# Fitting an antibody to helices and acidic loops on SRP19

How do you grip a surface that is partly greasy and partly charged? Our target is the signal recognition particle 19 kDa protein (SRP19) of Haloarcula marismortui, and the site sets hydrophobic helix faces beside loops rich in aspartate. Burying hydrocarbon is generally favorable, but stripping water from a carboxylate is costly unless a polar partner takes its place.

Here is the target: MVENVIWPAALDANRSRSDGRRVSLDLAVENPTVDEIAKAVQQVGYDAVIERDKTYPREYEGRGRVVVKDADDATKSDLLGAVAAYMQALRE

And here is the starting antibody Fv: VH: QVQLVQSGAEVKKPGASVKVSCKAFGYTFTNMMIHWVRQAPGQGLEWVGWIRPETGHTRYAQKFQGRVTMTRDTSISTAYMELSRLRSDDTAVYYCARLDLLSGAYLDSWGQGTMVTVSS VL: DIQMTQSPSSVSASVGDRVTIACQASQYISSFLNWYQQRPGKAPQLLIYKASRLASGVPSRFSGSGSGTDFTLTINSLQPEDFATYYCQQSSDALSTFGGGTKLEIK

I call the binder's heavy and light chains HC and LC, and number residues sequentially along each chain. Every structure here is computed, and every outcome is predicted from those structures rather than measured. Each round makes substitutions in the baseline, the best design so far. We begin with a design that cannot be placed reliably on the target.

## HC G104Y

In our computational screen, HC G104Y is predicted to leave binding as poor as before. This puts a large aromatic side chain into CDR-H3 where there was none. Neither version settles convincingly on the target, so we have no contacts to interpret, and we keep the starting design.

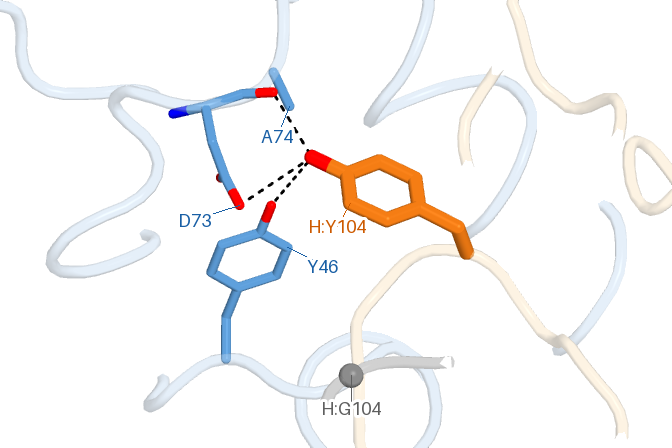
HC G104Y near target Y46, D73 and A74, with the old binder laid onto the new pose, the old side chain gray, the new one orange and target residues blue. Only one of the repeated predictions is pictured each time, with dashes for its possible hydrogen bonds; the description keeps to bonds found in a majority of the models.

## HC N31W

By the computation, HC N31W appears to be neutral. Tryptophan offers CDR-H1 a broad surface for packing, but the binder's placement remains uncertain, and the baseline stands.

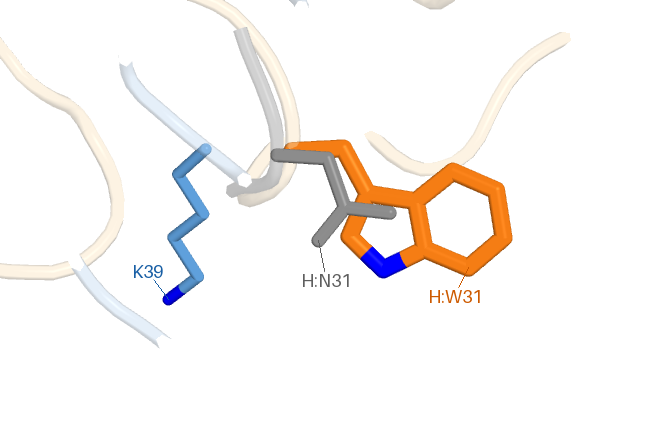
HC N31W beside target K39.

## HC R52D

When HC R52D is introduced, the complex is predicted to be far tighter. We now have a pose we can read: the new aspartate in CDR-H2 forms a salt bridge with target K39 and rests against target L90. A reasonable inference is that the long, positive arginine was a poor neighbor for that lysine. This becomes our baseline.

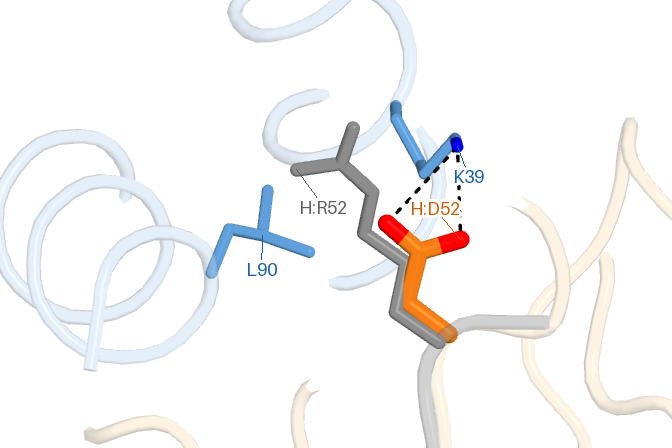
HC R52D with target K39 and L90, the old binder superimposed on the new pose.

## HC M33H + LC S30H + LC S91F

Predicted binding after HC M33H + LC S30H + LC S91F is far worse than that of the baseline. Look at what the old residues do. HC M33 lies against target Q43 and Y86, LC S30 hydrogen-bonds to target D78, and LC S91 bonds to the backbone of target V44 and, through its own backbone, to target Y86.

With rings at all three positions, we lose any dependable pose. Crowding is plausible, though we cannot single out one substitution. We keep none.

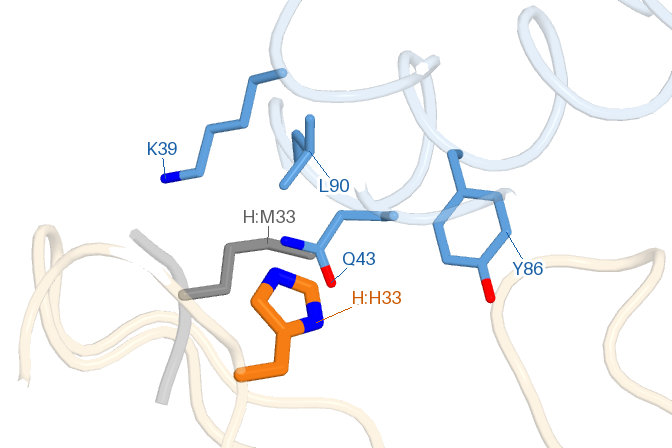
HC M33H among target K39, Q43, Y86 and L90.

## HC D52Y + LC S92Y + LC A94P

For HC D52Y + LC S92Y + LC A94P, the predicted outcome is a large gain of affinity. In CDR-L3, LC S92 only grazes target A82 and A85, whereas tyrosine packs against A82. LC A94 contacts target Y86, and proline extends that to A85 and A89. Alanines leave a helix surface low and nonpolar, which may suit these rings.

HC Y52 gives up the salt bridge but stays on target L90, and HC N31 and M33 gain backbone hydrogen bonds to target Q43. Meanwhile, LC S31 loses its bond to target D73, and LC F32 leaves target D78. This round cannot divide the credit, and all three substitutions go forward.

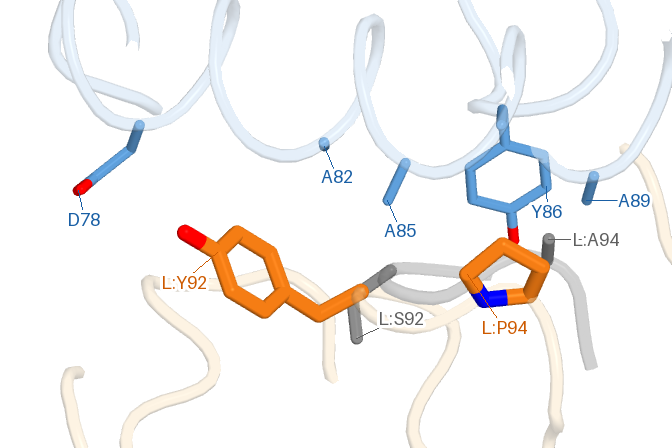
LC A94P and LC S92Y with target D78, A82, A85, Y86 and A89.

## HC N31Y

Swapped into the baseline, HC N31Y does not appreciably alter predicted binding. Both residues hydrogen-bond to target Q43 through their backbone, which probably explains why the side chain matters little. Other contacts come and go without net benefit, and we keep asparagine.

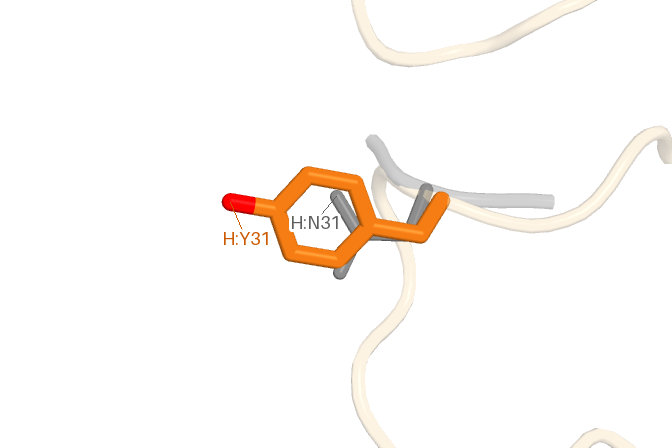
HC N31Y, with no target residue near enough to draw.

## HC M33F + HC E54R + HC H57R

Our screen predicts that HC M33F + HC E54R + HC H57R greatly weakens binding. In the baseline, HC M33 touches target Q43, Y86 and L90, HC E54 pairs with target K39, and HC H57 sits at the target's C-terminal end.

The variant docks differently. HC F33 meets target V44, while HC R54 and R57 form salt bridges with target D78 and D73, respectively. The added positive charge may draw CDR-H2 toward those acids, though the phenylalanine could also disturb the fit. Notice that new salt bridges need not mean a better design. The baseline stays.

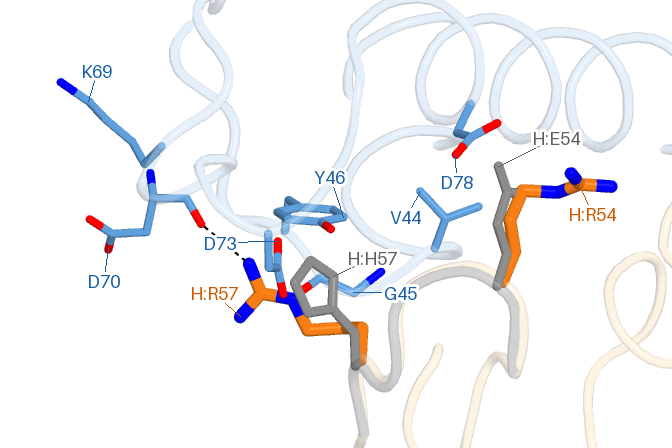
HC H57R and HC E54R with target G45, Y46, D70, D73 and D78, the old binder laid onto the new pose.

## HC M33V + HC W50T + HC S103V

In the modelling, HC M33V + HC W50T + HC S103V appears to compromise binding severely. HC V33 still touches target Q43 but lacks methionine's contacts with Y86 and L90. HC W50 covers target A89, while threonine finds no lasting partner. In CDR-H3, valine trades the hydrogen bond between HC S103 and target D47 for packing on target Y46 and D70.

The salt bridge from HC E54 to target K39 also goes. Shorter side chains may leave the hydrophobic helix face poorly covered, but no substitution is tested alone, and we discard all three.

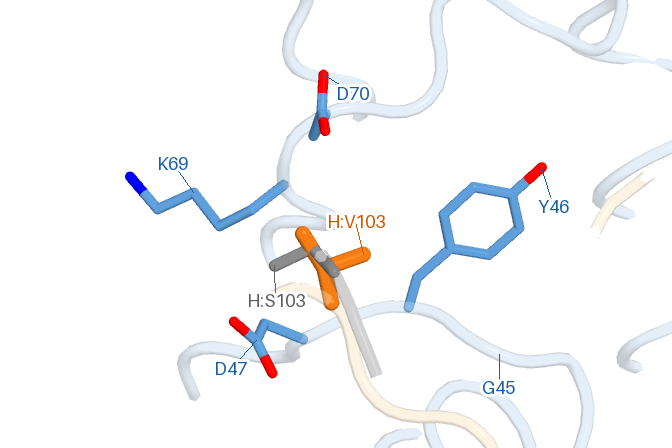
HC S103V with target G45, Y46, D47, K69 and D70.

## HC H57V

With HC H57V in place, the modelled complex is tighter. The CDR-H2 histidine hydrogen-bonds to the backbone of target L90 and leans on R91 and E92. Valine gives up that bond and packs directly against target L90 and E92. I infer that a compact nonpolar group beside the leucine is worth more than a hydrogen bond that water could also supply. Valine joins the baseline.

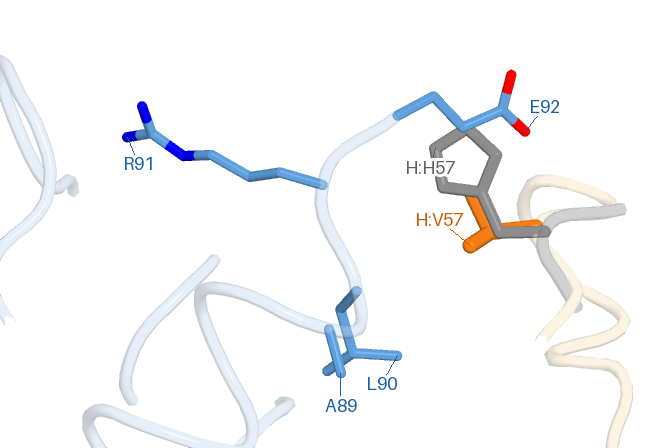
HC H57V with target A89, L90, R91 and E92.

## HC Y52D

After HC Y52D, computed binding is worse than that of the baseline. Here we see this position on its own. Tyrosine packs against target Q43 and L90, while aspartate keeps L90 and recovers the salt bridge to K39.

Although hydrogen bonds appear elsewhere, HC N31 and M33 lose their backbone bonds to target Q43, and HC M33 leaves target Y86. The ring seems to help seat its neighbors, so we retain it.

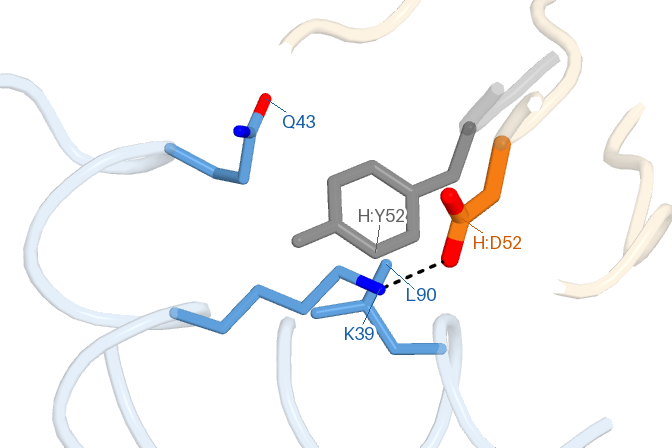
HC Y52D with target K39, Q43 and L90.

## LC K50A

For LC K50A, the prediction is a loss of affinity. This CDR-L2 lysine hydrogen-bonds to the backbone of target G45 and lies along G45, Y46 and D73. Alanine keeps only target Y46, and the HC backbone bonds to target Q43 disappear as contacts rearrange. Lysine's reach and positive tip probably suit these acidic loops. It stays.

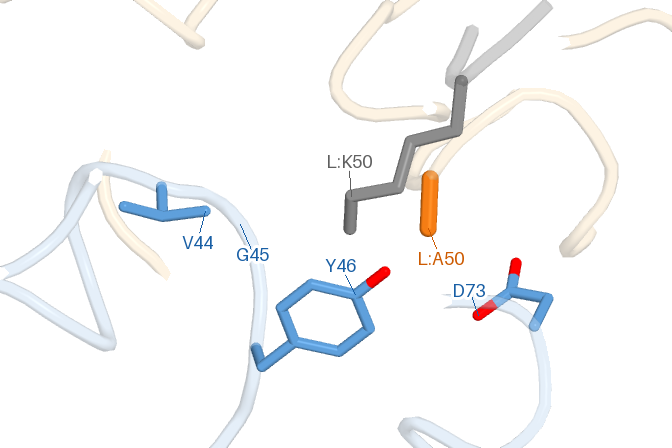
LC K50A with target V44, G45, Y46 and D73.

## HC D100L

Placed in the baseline, HC D100L slightly boosts predicted binding. The CDR-H3 aspartate has no consistent target contact, and leucine only brushes target V44 and G45, so the contacts explain little. Removing a negative charge near an acidic target may help. We carry leucine forward.

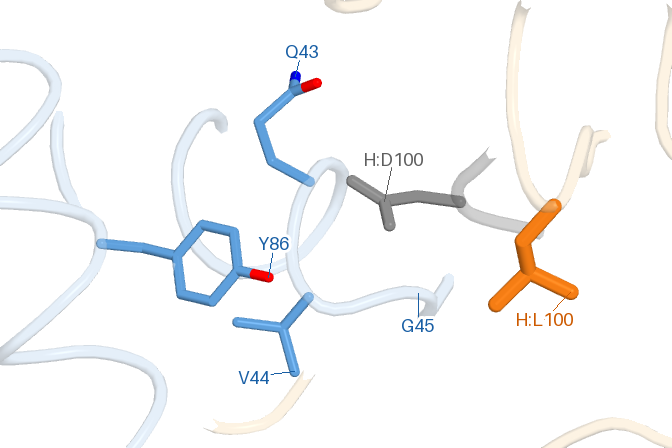
HC D100L with target Q43, V44, G45 and Y86.

## HC Y52D, with HC L100 present

On this baseline, the screen predicts that HC Y52D weakens binding. Aspartate again exchanges packing on target Q43 for a salt bridge with K39. The same two backbone bonds to target Q43 vanish, and this time HC M33 loses target L90. Seeing this in two backgrounds supports the idea that tyrosine organizes the surrounding contacts, and we keep it.

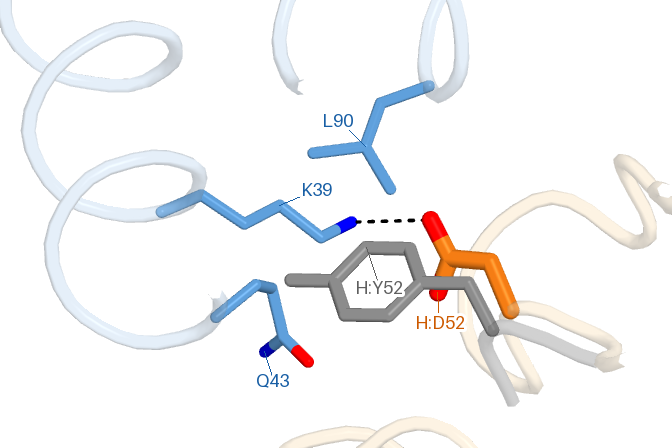
HC Y52D beside target K39, Q43 and L90.

## LC F32N

According to the calculation, LC F32N appears to compromise binding badly. This CDR-L1 phenylalanine nestles among target V44, Y46, A74 and A82, where helices and loops meet. Asparagine holds none of them. The binder shifts, with LC Y28 losing target D78 and HC V57 losing target L90. The ring likely acts as an anchor that a small amide cannot replace, so phenylalanine remains.

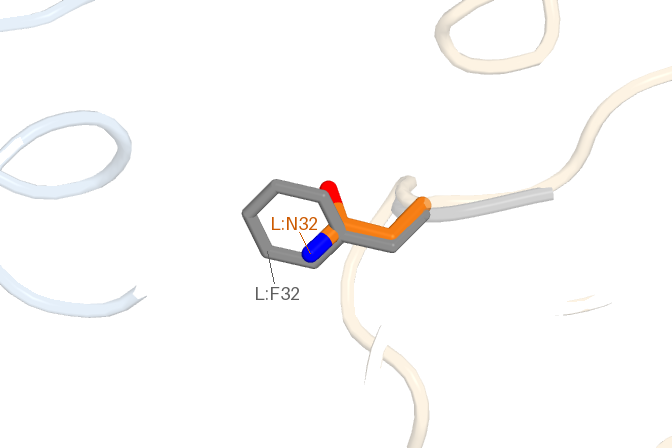
LC F32N, with the old binder laid onto the new pose and no target residue close enough to draw.

## LC S31V

When we introduce LC S31V, the complex is predicted to be about as tight as before. Serine hydrogen-bonds to the backbone of target D73, whereas valine packs against D73 and A74. LC K50 gains a salt bridge to target D73 as LC R53 loses some loop contacts. These exchanges seem to cancel, and serine stays.

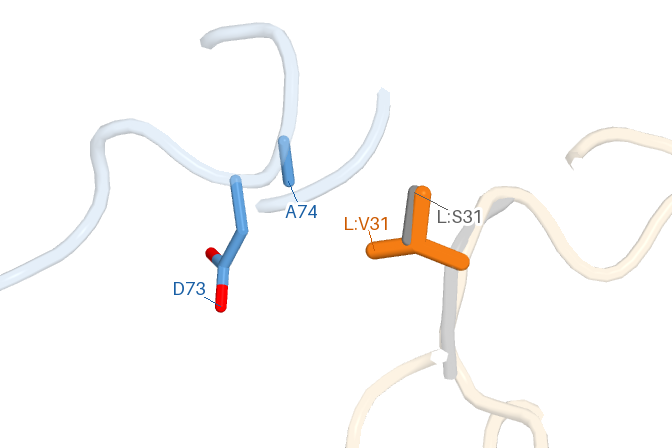
LC S31V with target D73 and A74.

## LC F32Y

Expected binding after LC F32Y is on par with that of the baseline. Tyrosine preserves the packing against target V44, Y46, A74 and A82, and adds a hydrogen bond to Y46 without evident benefit. Set beside the asparagine result, this suggests that the aromatic ring is what counts. We keep phenylalanine.

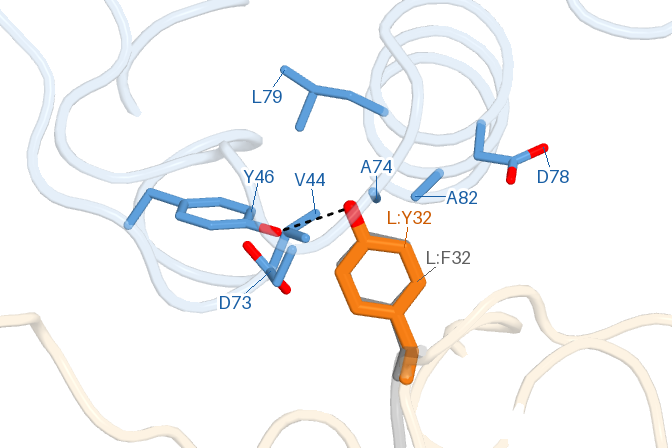
LC F32Y among target V44, Y46, A74, A82 and their neighbors.

## LC S31K

For LC S31K, the predicted outcome is essentially no change in affinity. You might expect lysine to pair with target D73, but it merely skims that residue and loses serine's bond to its backbone. A flexible charge near an acid may simply stay in water. The baseline is unchanged.

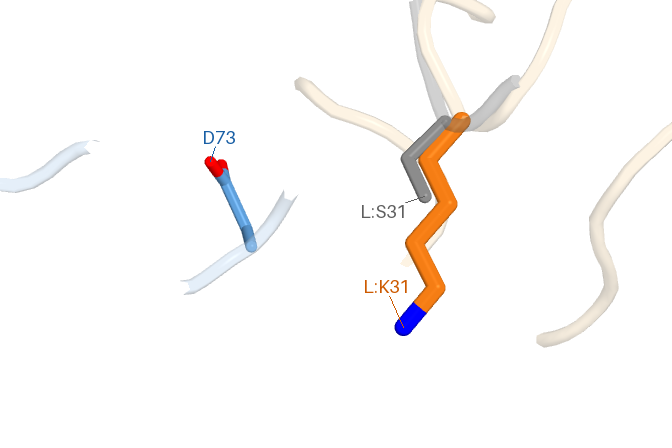
LC S31K beside target D73.

## HC L102K

Swapping HC L102K into the baseline makes little difference to computed binding. Leucine and lysine both make only glancing contact with target Q42 and D47, and no salt bridge forms here. This CDR-H3 position seems peripheral, and we leave it as leucine.

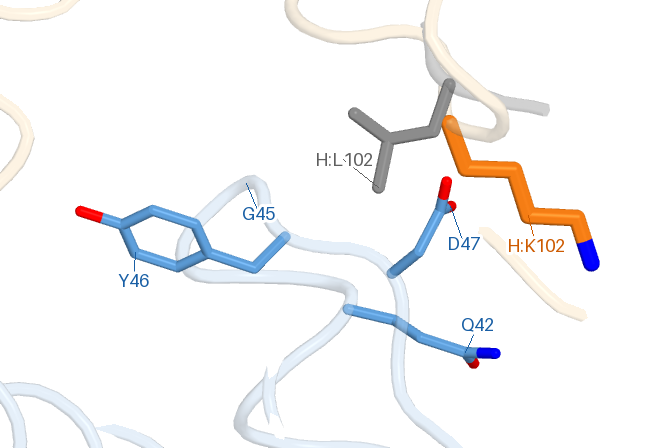
HC L102K with target Q42, G45, Y46 and D47.

## LC Y28N

In our screen, LC Y28N is predicted to leave binding about the same. Asparagine loses the ring's packing against target D78 but still hydrogen-bonds to it. At this CDR-L1 position, a polar partner may be enough. With no clear gain, we retain tyrosine.

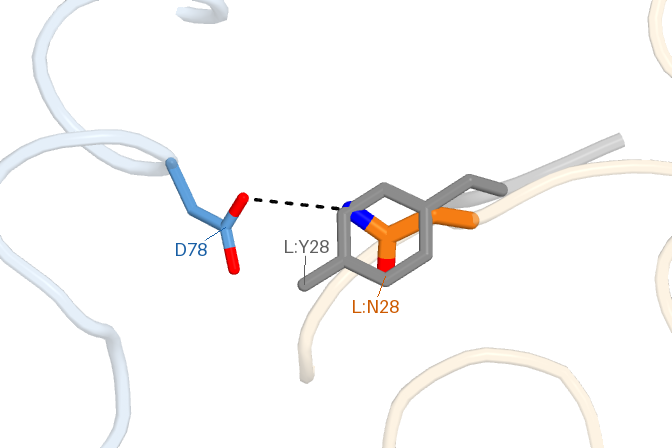
LC Y28N beside target D78.

## HC R52Y + HC H57V + HC D100L + LC S92Y + LC A94P

These five substitutions separate the start from our best design, which has a confidently modelled interface and far better predicted binding.

Here is its sequence: VH: QVQLVQSGAEVKKPGASVKVSCKAFGYTFTNMMIHWVRQAPGQGLEWVGWIYPETGVTRYAQKFQGRVTMTRDTSISTAYMELSRLRSDDTAVYYCARLLLLSGAYLDSWGQGTMVTVSS VL: DIQMTQSPSSVSASVGDRVTIACQASQYISSFLNWYQQRPGKAPQLLIYKASRLASGVPSRFSGSGSGTDFTLTINSLQPEDFATYYCQQSYDPLSTFGGGTKLEIK

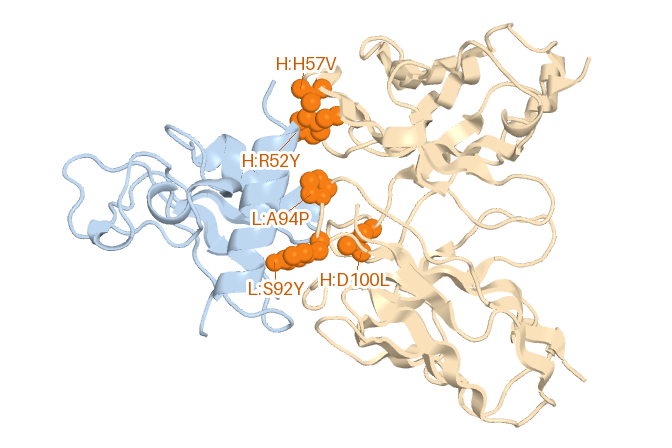
The whole final complex, with the target pale blue, the binder pale orange and side chains that differ from the start as orange spheres.

So what does this target want? Over its helices, the predictions favor nonpolar cover: an aromatic at HC 52 against target Q43 and L90, a compact hydrophobe at HC 57, and phenylalanine or tyrosine at LC 32, where the helices meet the loops. HC M33, HC W50, LC Y92 and LC P94 complete that surface, though their evidence comes from grouped substitutions. Leucine is slightly preferred to aspartate at HC 100.

Around that core, the favored designs keep well-placed polar partners: LC K50 on the target backbone near G45, LC R53 at target D72 and D73, hydrogen-bond donors at LC 28 and 30 for target D78, and HC E54 opposite target K39.

The predictions argue against arginine at HC 52, shrinking LC 32 or LC 50, and the combinations that replace HC M33 along with other contact residues. They give no reward for extra lysines at the rim, and at HC 52 they favor a well-packed ring even at the price of a salt bridge.